Q: The target is a thioredoxin-like fold domain-containing protein from Archaea.

Target sequence: MPLRIEVFAIGCAKCRLLEVATHAALEELGLNVEVDKLQDTGEAQRRGVMSQPALFINGRLMVQGRVPSIDEIKEMIERSRGLVTDYSVY

Starting nanobody, numbered sequentially: EVQLVESGGGVVQPGRSLRLSCAASGFILLLYNMHWVRQAPGKGLEWIGNIEGERPPYYNPSLKSLVTISRDDSTNTLYLQMNSLRAEDTAIYYCARASGLRQLLAYWGKGTLVTVSS

Structure prediction before any mutation:
């Protein structure tokens, strides 16, 4: 299952910081993955977002209402890849 | 270029307070795990605490009641507030940036000397 990264962020300063941090995390891991912007507030709310900005990895809400560090995002990505990558090999 | 410049050290009397600064350039402090570490003369490094992203700071338990770490994101500056200073707080104080999933302290400032003396 390919890695999917989504950011819910509607034009705020923290929104840009989350995007910057997410792109930096992907680059540092050597991953060429696009970051999709989720802009539908109704969809975000149905998926459990109560505070911006929010980050989803493989459809799972990982963090909301704060900007994590680049290394925190790298850890979230590696945990998600480990589950997907290890399972897919078998 | 990643640079960290500590300032605010000097000679202070016991019982006084002091705030150290760490001016960062070449990166956004908020996005990294930042640490304060000190080294007393002839001793090893002692970890003071860290601040990472928008999480609250964490402290060495032996120093928790005496220190406060904060960050001003508008000036990209890290602070260490120290209270009730004692002679054993005499040290070179460093700010450092952790890197990677192993959290190695790869980038250090030059340090600022704090001397607690009458």

A: All structures and changes in binding here are computed predictions, not measurements.

Q: What do the binder mutations L31F, Y58R and S99E do?

A: They give a better predicted binder, which becomes the working design. In CDR1, F31 keeps leucine's contacts with target A21 and I70, including the backbone hydrogen bond to I70, and also reaches L17 and V20. The larger ring may cover this hydrophobic helical patch better, though no mutation is tested alone. Binder R58 now grazes target V89 and Y90, binder E99 sits near the target's similarly charged E28, and binder Q103 gains contact with target Y87.

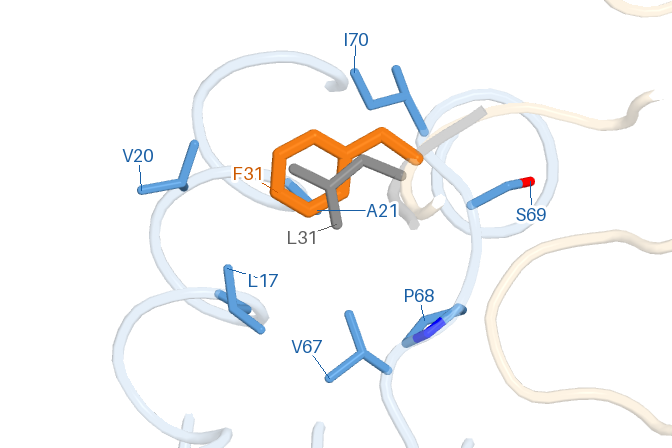
L31F beside target L17, V20, A21 and I70, with the old side chain gray, the new one orange and target residues blue. In every panel, a dashed line is a polar contact in that particular model; the discussion ignores those that don't recur across predictions.

Q: What about Q103R and L104R in CDR3?

A: Predicted binding is weaker, so neither is kept. Binder Q103 hydrogen-bonds to target D71 and rests against Y87, whereas neither arginine finds a lasting partner. Binder L101 also loses contact with target E78. These losses may explain the decline.

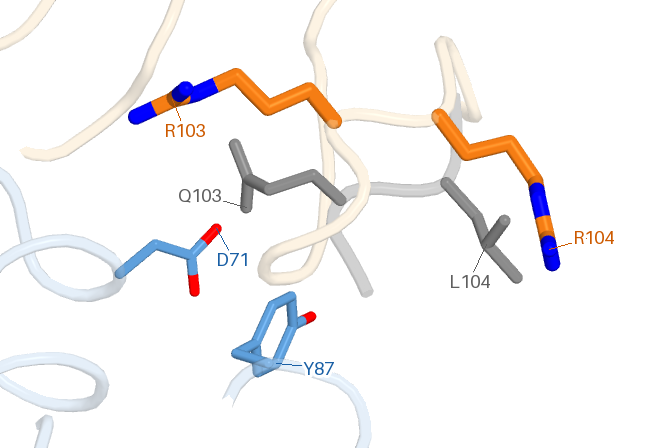
Q103R and L104R with target D71 and Y87.

Q: And Q103R with N33S and R102A?

A: This mutant is a poorer predicted binder and is set aside. Binder R103 lies against target D71 and forms a salt bridge with E75, but lacks glutamine's hydrogen bond. Binder position 33 loses a faint contact with target Y87, and position 102 has no steady partner either way. The salt bridge apparently cannot offset the losses.

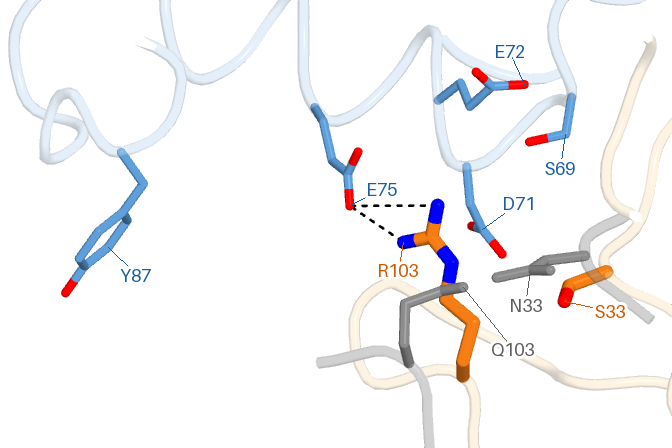
Q103R and N33S with target D71, E75 and Y87.

Q: How do F31R and Q103W fare?

A: The mutant is far less likely to bind, by the model, and the working design stands. No reliable arrangement of the complex emerges, so the new contacts are unknown. A charged arginine would plausibly suit target L17, V20 and I70 poorly, though the tryptophan could also disrupt the bond to target D71.

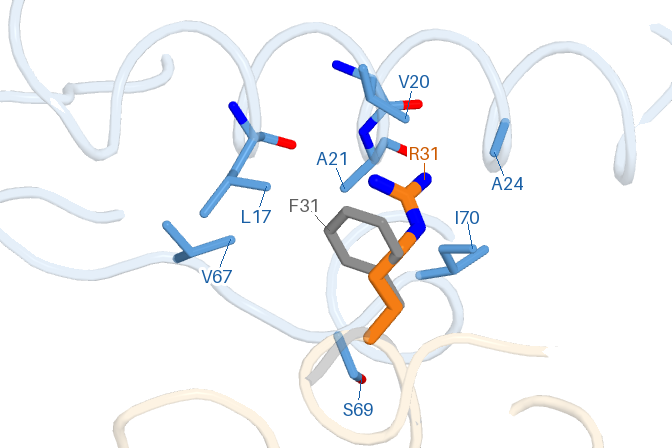
F31R laid onto the earlier design's pose, with target L17, V20, A21 and I70.

Q: What happens with F31I and R58L?

A: The pair is predicted to be very harmful and is dropped. The model cannot place this binder with confidence. Isoleucine is hydrophobic, but it is smaller than phenylalanine and branches near the backbone, so shape may matter at binder position 31. Losing arginine's light contact with target V89 and Y90 could contribute too.

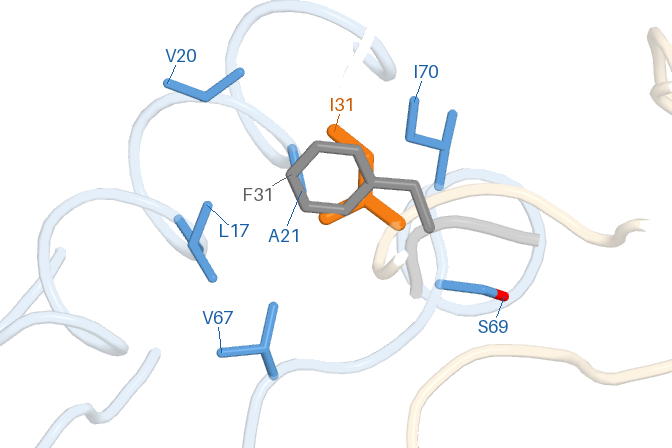
F31I with target L17, V20, A21 and I70.

Q: What do R55G and A106K do?

A: The modelled interaction gets stronger, and both join the working design. In CDR2, R55 forms a salt bridge with target E72 but also presses against the positive R66. Glycine gives up the bridge and only brushes R66, so relief of repulsion or crowding may outweigh that loss. Binder F31 gains target V67, while binder L101 and Q103 lose target E78 and Y87, respectively. Binder K106 makes no steady contact, but an effect of its charge cannot be excluded.

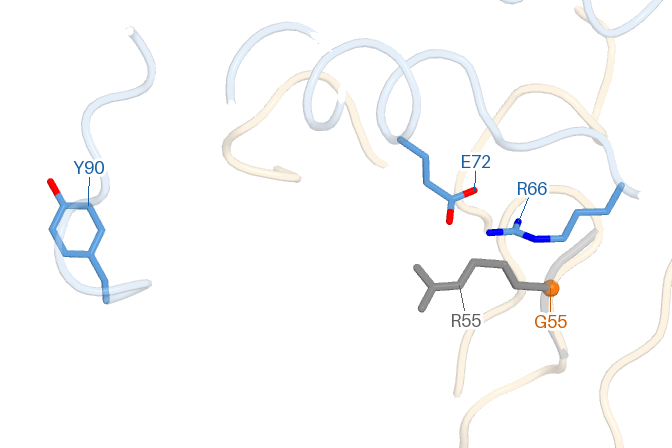
R55G with target R66, E72 and Y90.

Q: How about Y32H, G100H and Q103N?

A: Predicted binding is much weaker, and none is retained. In the working design, Y32 leans on target I70, while the G100 backbone and Q103 hydrogen-bond to target D71. The mutant has no dependable pose, but a smaller ring, added bulk and a shorter amide could each disturb the hold on this target helix.

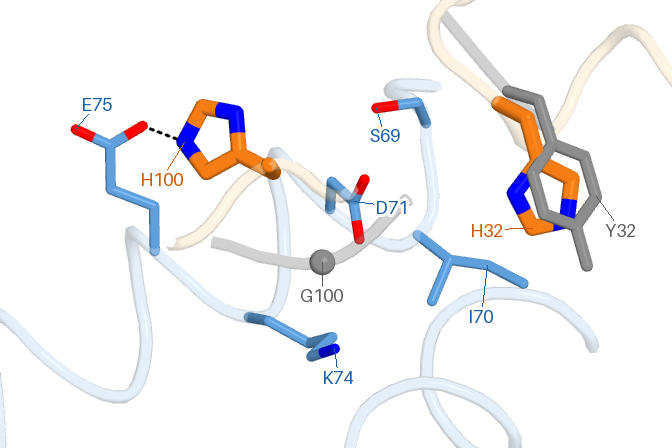
G100H and Y32H with target I70, D71 and K74.

Q: What if CDR3 takes G100W and L101W?

A: That makes a far poorer predicted binder, which is discarded. Binder G100 bonds to target D71 through its backbone, and binder L101 lies along target K74 and E75. Adjacent tryptophans may be too bulky so close to the helix, although the mutant's placement is too uncertain to show it.

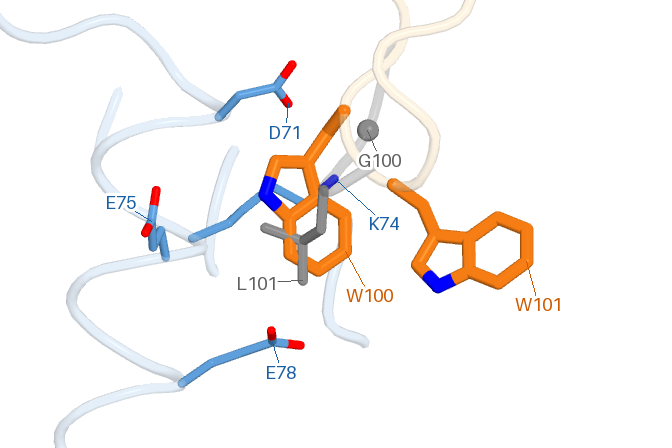
G100W and L101W with target D71, K74, E75 and E78.

Q: And E52A, G53F and G100K?

A: By the model, binding is much less likely, so the working design stays. No convincing complex forms. Alanine cannot make binder E52's hydrogen bond to target S69, even if it removes a negative charge near target E72. Both binder glycines also gain large side chains, which might crowd the target from V67 to D71.

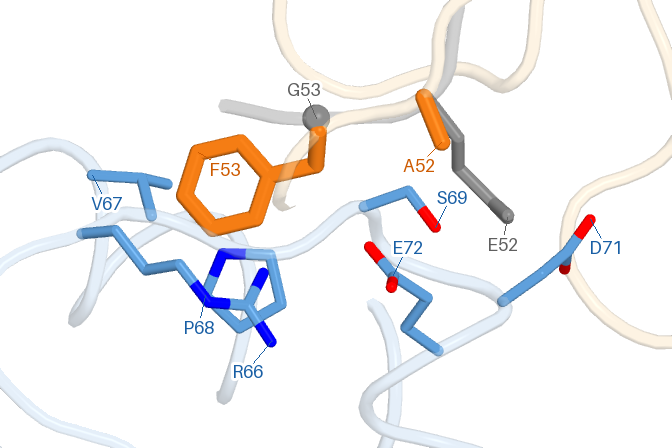
E52A and G53F laid onto the earlier design's pose, with target V67, P68, S69 and E72.

Q: What comes of E54D, G55Y and L101F?

A: The modelled interaction gets far weaker, and the mutant is rejected. Binder D54 keeps the salt bridge to target K14 and the backbone pairing with V67, and adds a backbone bond with R66. However, it loses glutamate's packing against K14 and R66 and its side-chain bond to V67, perhaps because aspartate is too short. Binder Y55 settles against target R66 and E72, while binder F101 keeps target E75 but loses K74, so the blame may be shared.

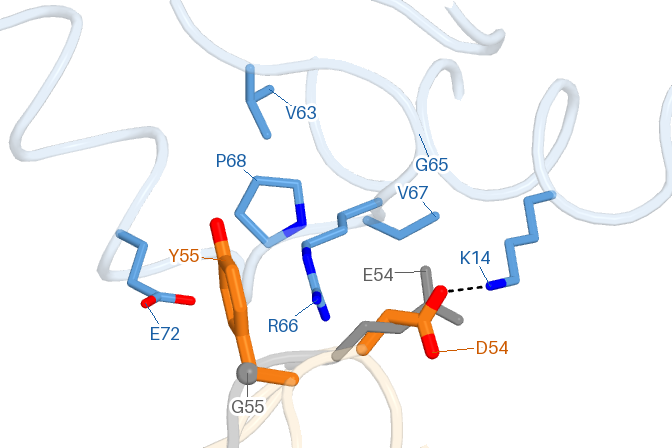
E54D and G55Y with target K14, R66, V67 and E72.

Q: What about just R102A and Q103R?

A: Together they are predicted to be very harmful, and neither is adopted. Binder position 102 has no stable contact before or after, while R103 loses the hydrogen bond to target D71. Each mutant carrying Q103R lacks that bond and fares worse, which suggests that glutamine suits this acidic site better than a simple opposite charge.

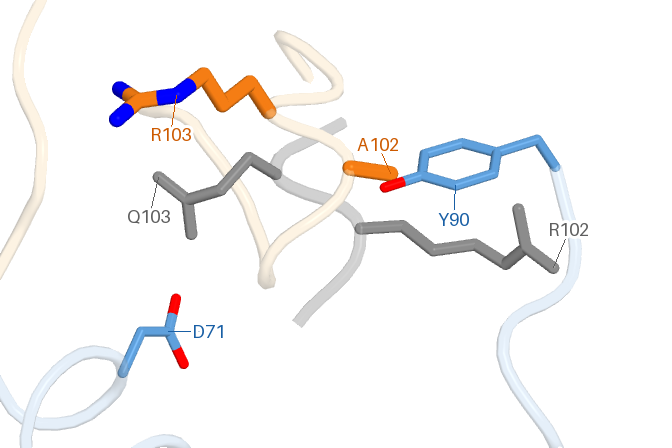
Q103R and R102A with target D71 and Y90.

Q: How do L101F and R102S compare with the working design?

A: Predicted binding is far weaker, so they are left out. Binder F101 retains leucine's contacts with target K74 and E75 and adds target L29 and E78, while binder S102, like the arginine, has no steady partner. The contacts do not explain this result.

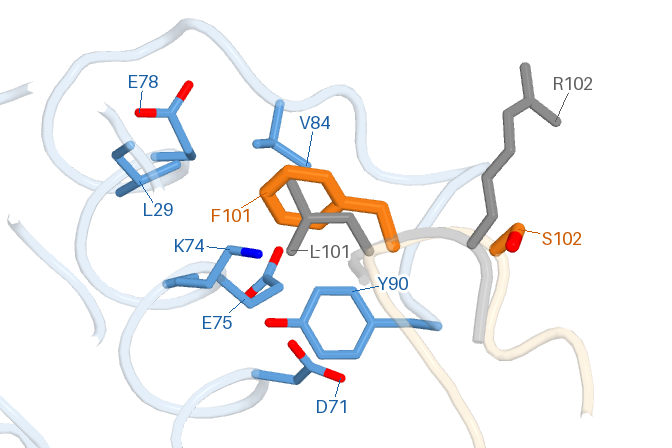
L101F and R102S with target L29, K74, E75 and E78.

Q: What is the effect of F31M, E54Q and Q103E?

A: The result is a much poorer predicted binder, with no trustworthy pose, and it is not kept. Methionine replaces a rigid ring with a flexible chain, neutral glutamine cannot form the salt bridge to target K14, and glutamate would face the negative target D71. Any of these could be responsible.

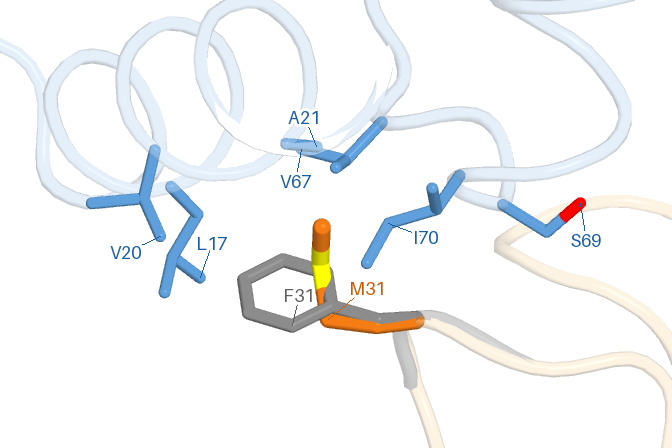
F31M laid onto the earlier design's pose, with target L17, V20, V67 and I70.

Q: And F31L, R58E and R102H?

A: The model makes this mutant far less likely to bind and cannot settle its position, so the working design is unchanged. Leucine probably covers less of the hydrophobic patch, yet the starting design docks with it. Binder R58 and R102 have no steady contacts in the working design, so their replacement might act through overall charge or loop shape.

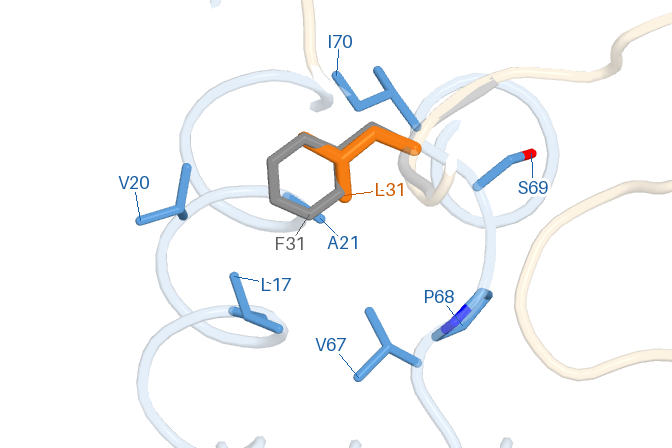
F31L laid onto the earlier design's pose, with target L17, V20, A21 and I70.

Q: What happens with L30F, G100N and Q103N?

A: The modelled interaction becomes much weaker, and all are dropped. Binder L30 only skims target L17, V67 and S69, and without a reliable pose it is unclear whether a ring fits there. The asparagines replace the residues that hydrogen-bond to target D71, possibly spoiling that geometry.

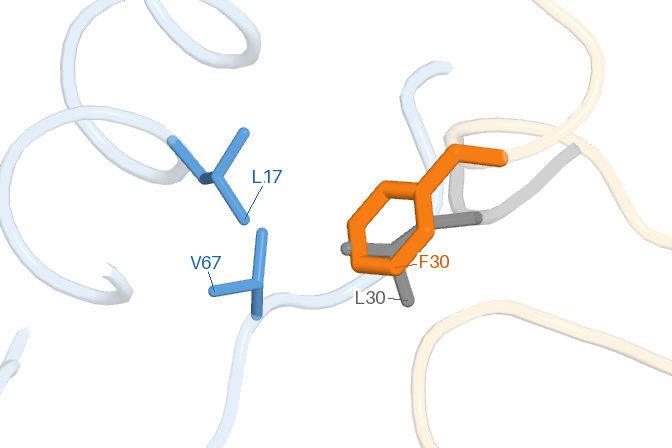
L30F with target L17 and V67.

Q: How about Y32L, E54D and Q103N?

A: Predicted binding is much weaker, so these are not carried forward. The new contacts cannot be read with confidence. Leucine removes the ring beside target I70, and the other mutations shorten side chains that reach target V67 and D71. Keeping a functional group may not be enough if its reach changes.

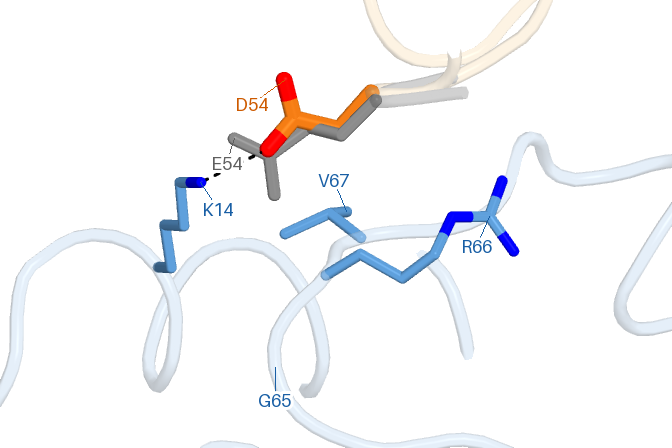
E54D with target K14, R66 and V67.

Q: What do the binder mutations L29M, N33L and A98G do?

A: They are predicted to be very harmful, leaving no credible pose, and the working design stays. Binder L29 and N33 have no lasting target contacts, and A98 only grazes target D71, so direct contacts offer little explanation. These residues may instead support the shapes of CDR1 and CDR3.

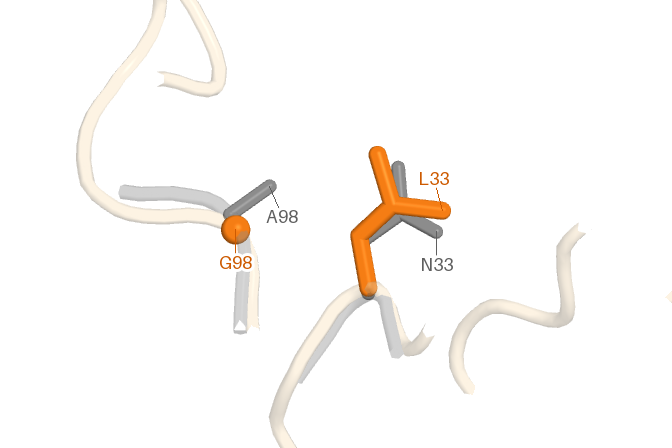
A98G and N33L, with no target residue close enough to be drawn.

Q: Which design is best overall?

A: The one carrying L31F, R55G, Y58R, S99E and A106K. It is a far better predicted binder than the start, with a confidently modelled interface.

Its sequence: EVQLVESGGGVVQPGRSLRLSCAASGFILLFYNMHWVRQAPGKGLEWIGNIEGEGPPRYNPSLKSLVTISRDDSTNTLYLQMNSLRAEDTAIYYCARAEGLRQLLKYWGKGTLVTVSS

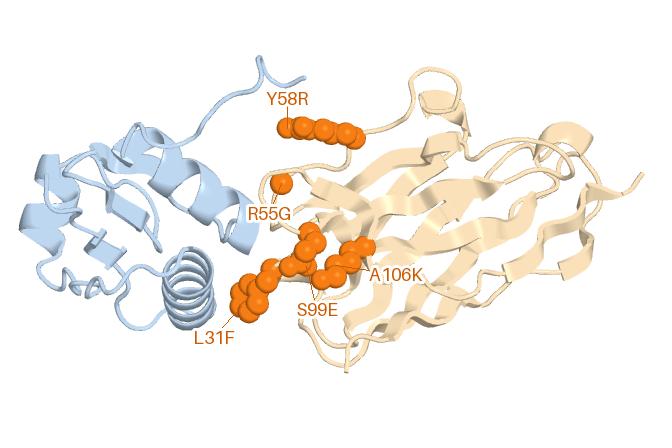
The whole final complex, with the target pale blue, the binder pale orange and side chains that differ from the start as orange spheres.

Q: What does this target want from a binder?

A: The predictions favor aromatic residues in CDR1, with F31 covering target L17, V20, A21, V67 and I70, and Y32 against I70. In CDR2, they favor E52 bonding to target S69, a full-length glutamate at 54 reaching target K14 and V67, and glycine at 55 beside target R66. In CDR3, they favor G100 and Q103 hydrogen-bonding to target D71, with leucine at 101 along target K74 and E75.

They disfavor mutants that replace the binder's ring at 31, shorten E54, enlarge G100 or L101, or change the length or charge of Q103. Because the mutations come in groups, each single-position preference remains an inference.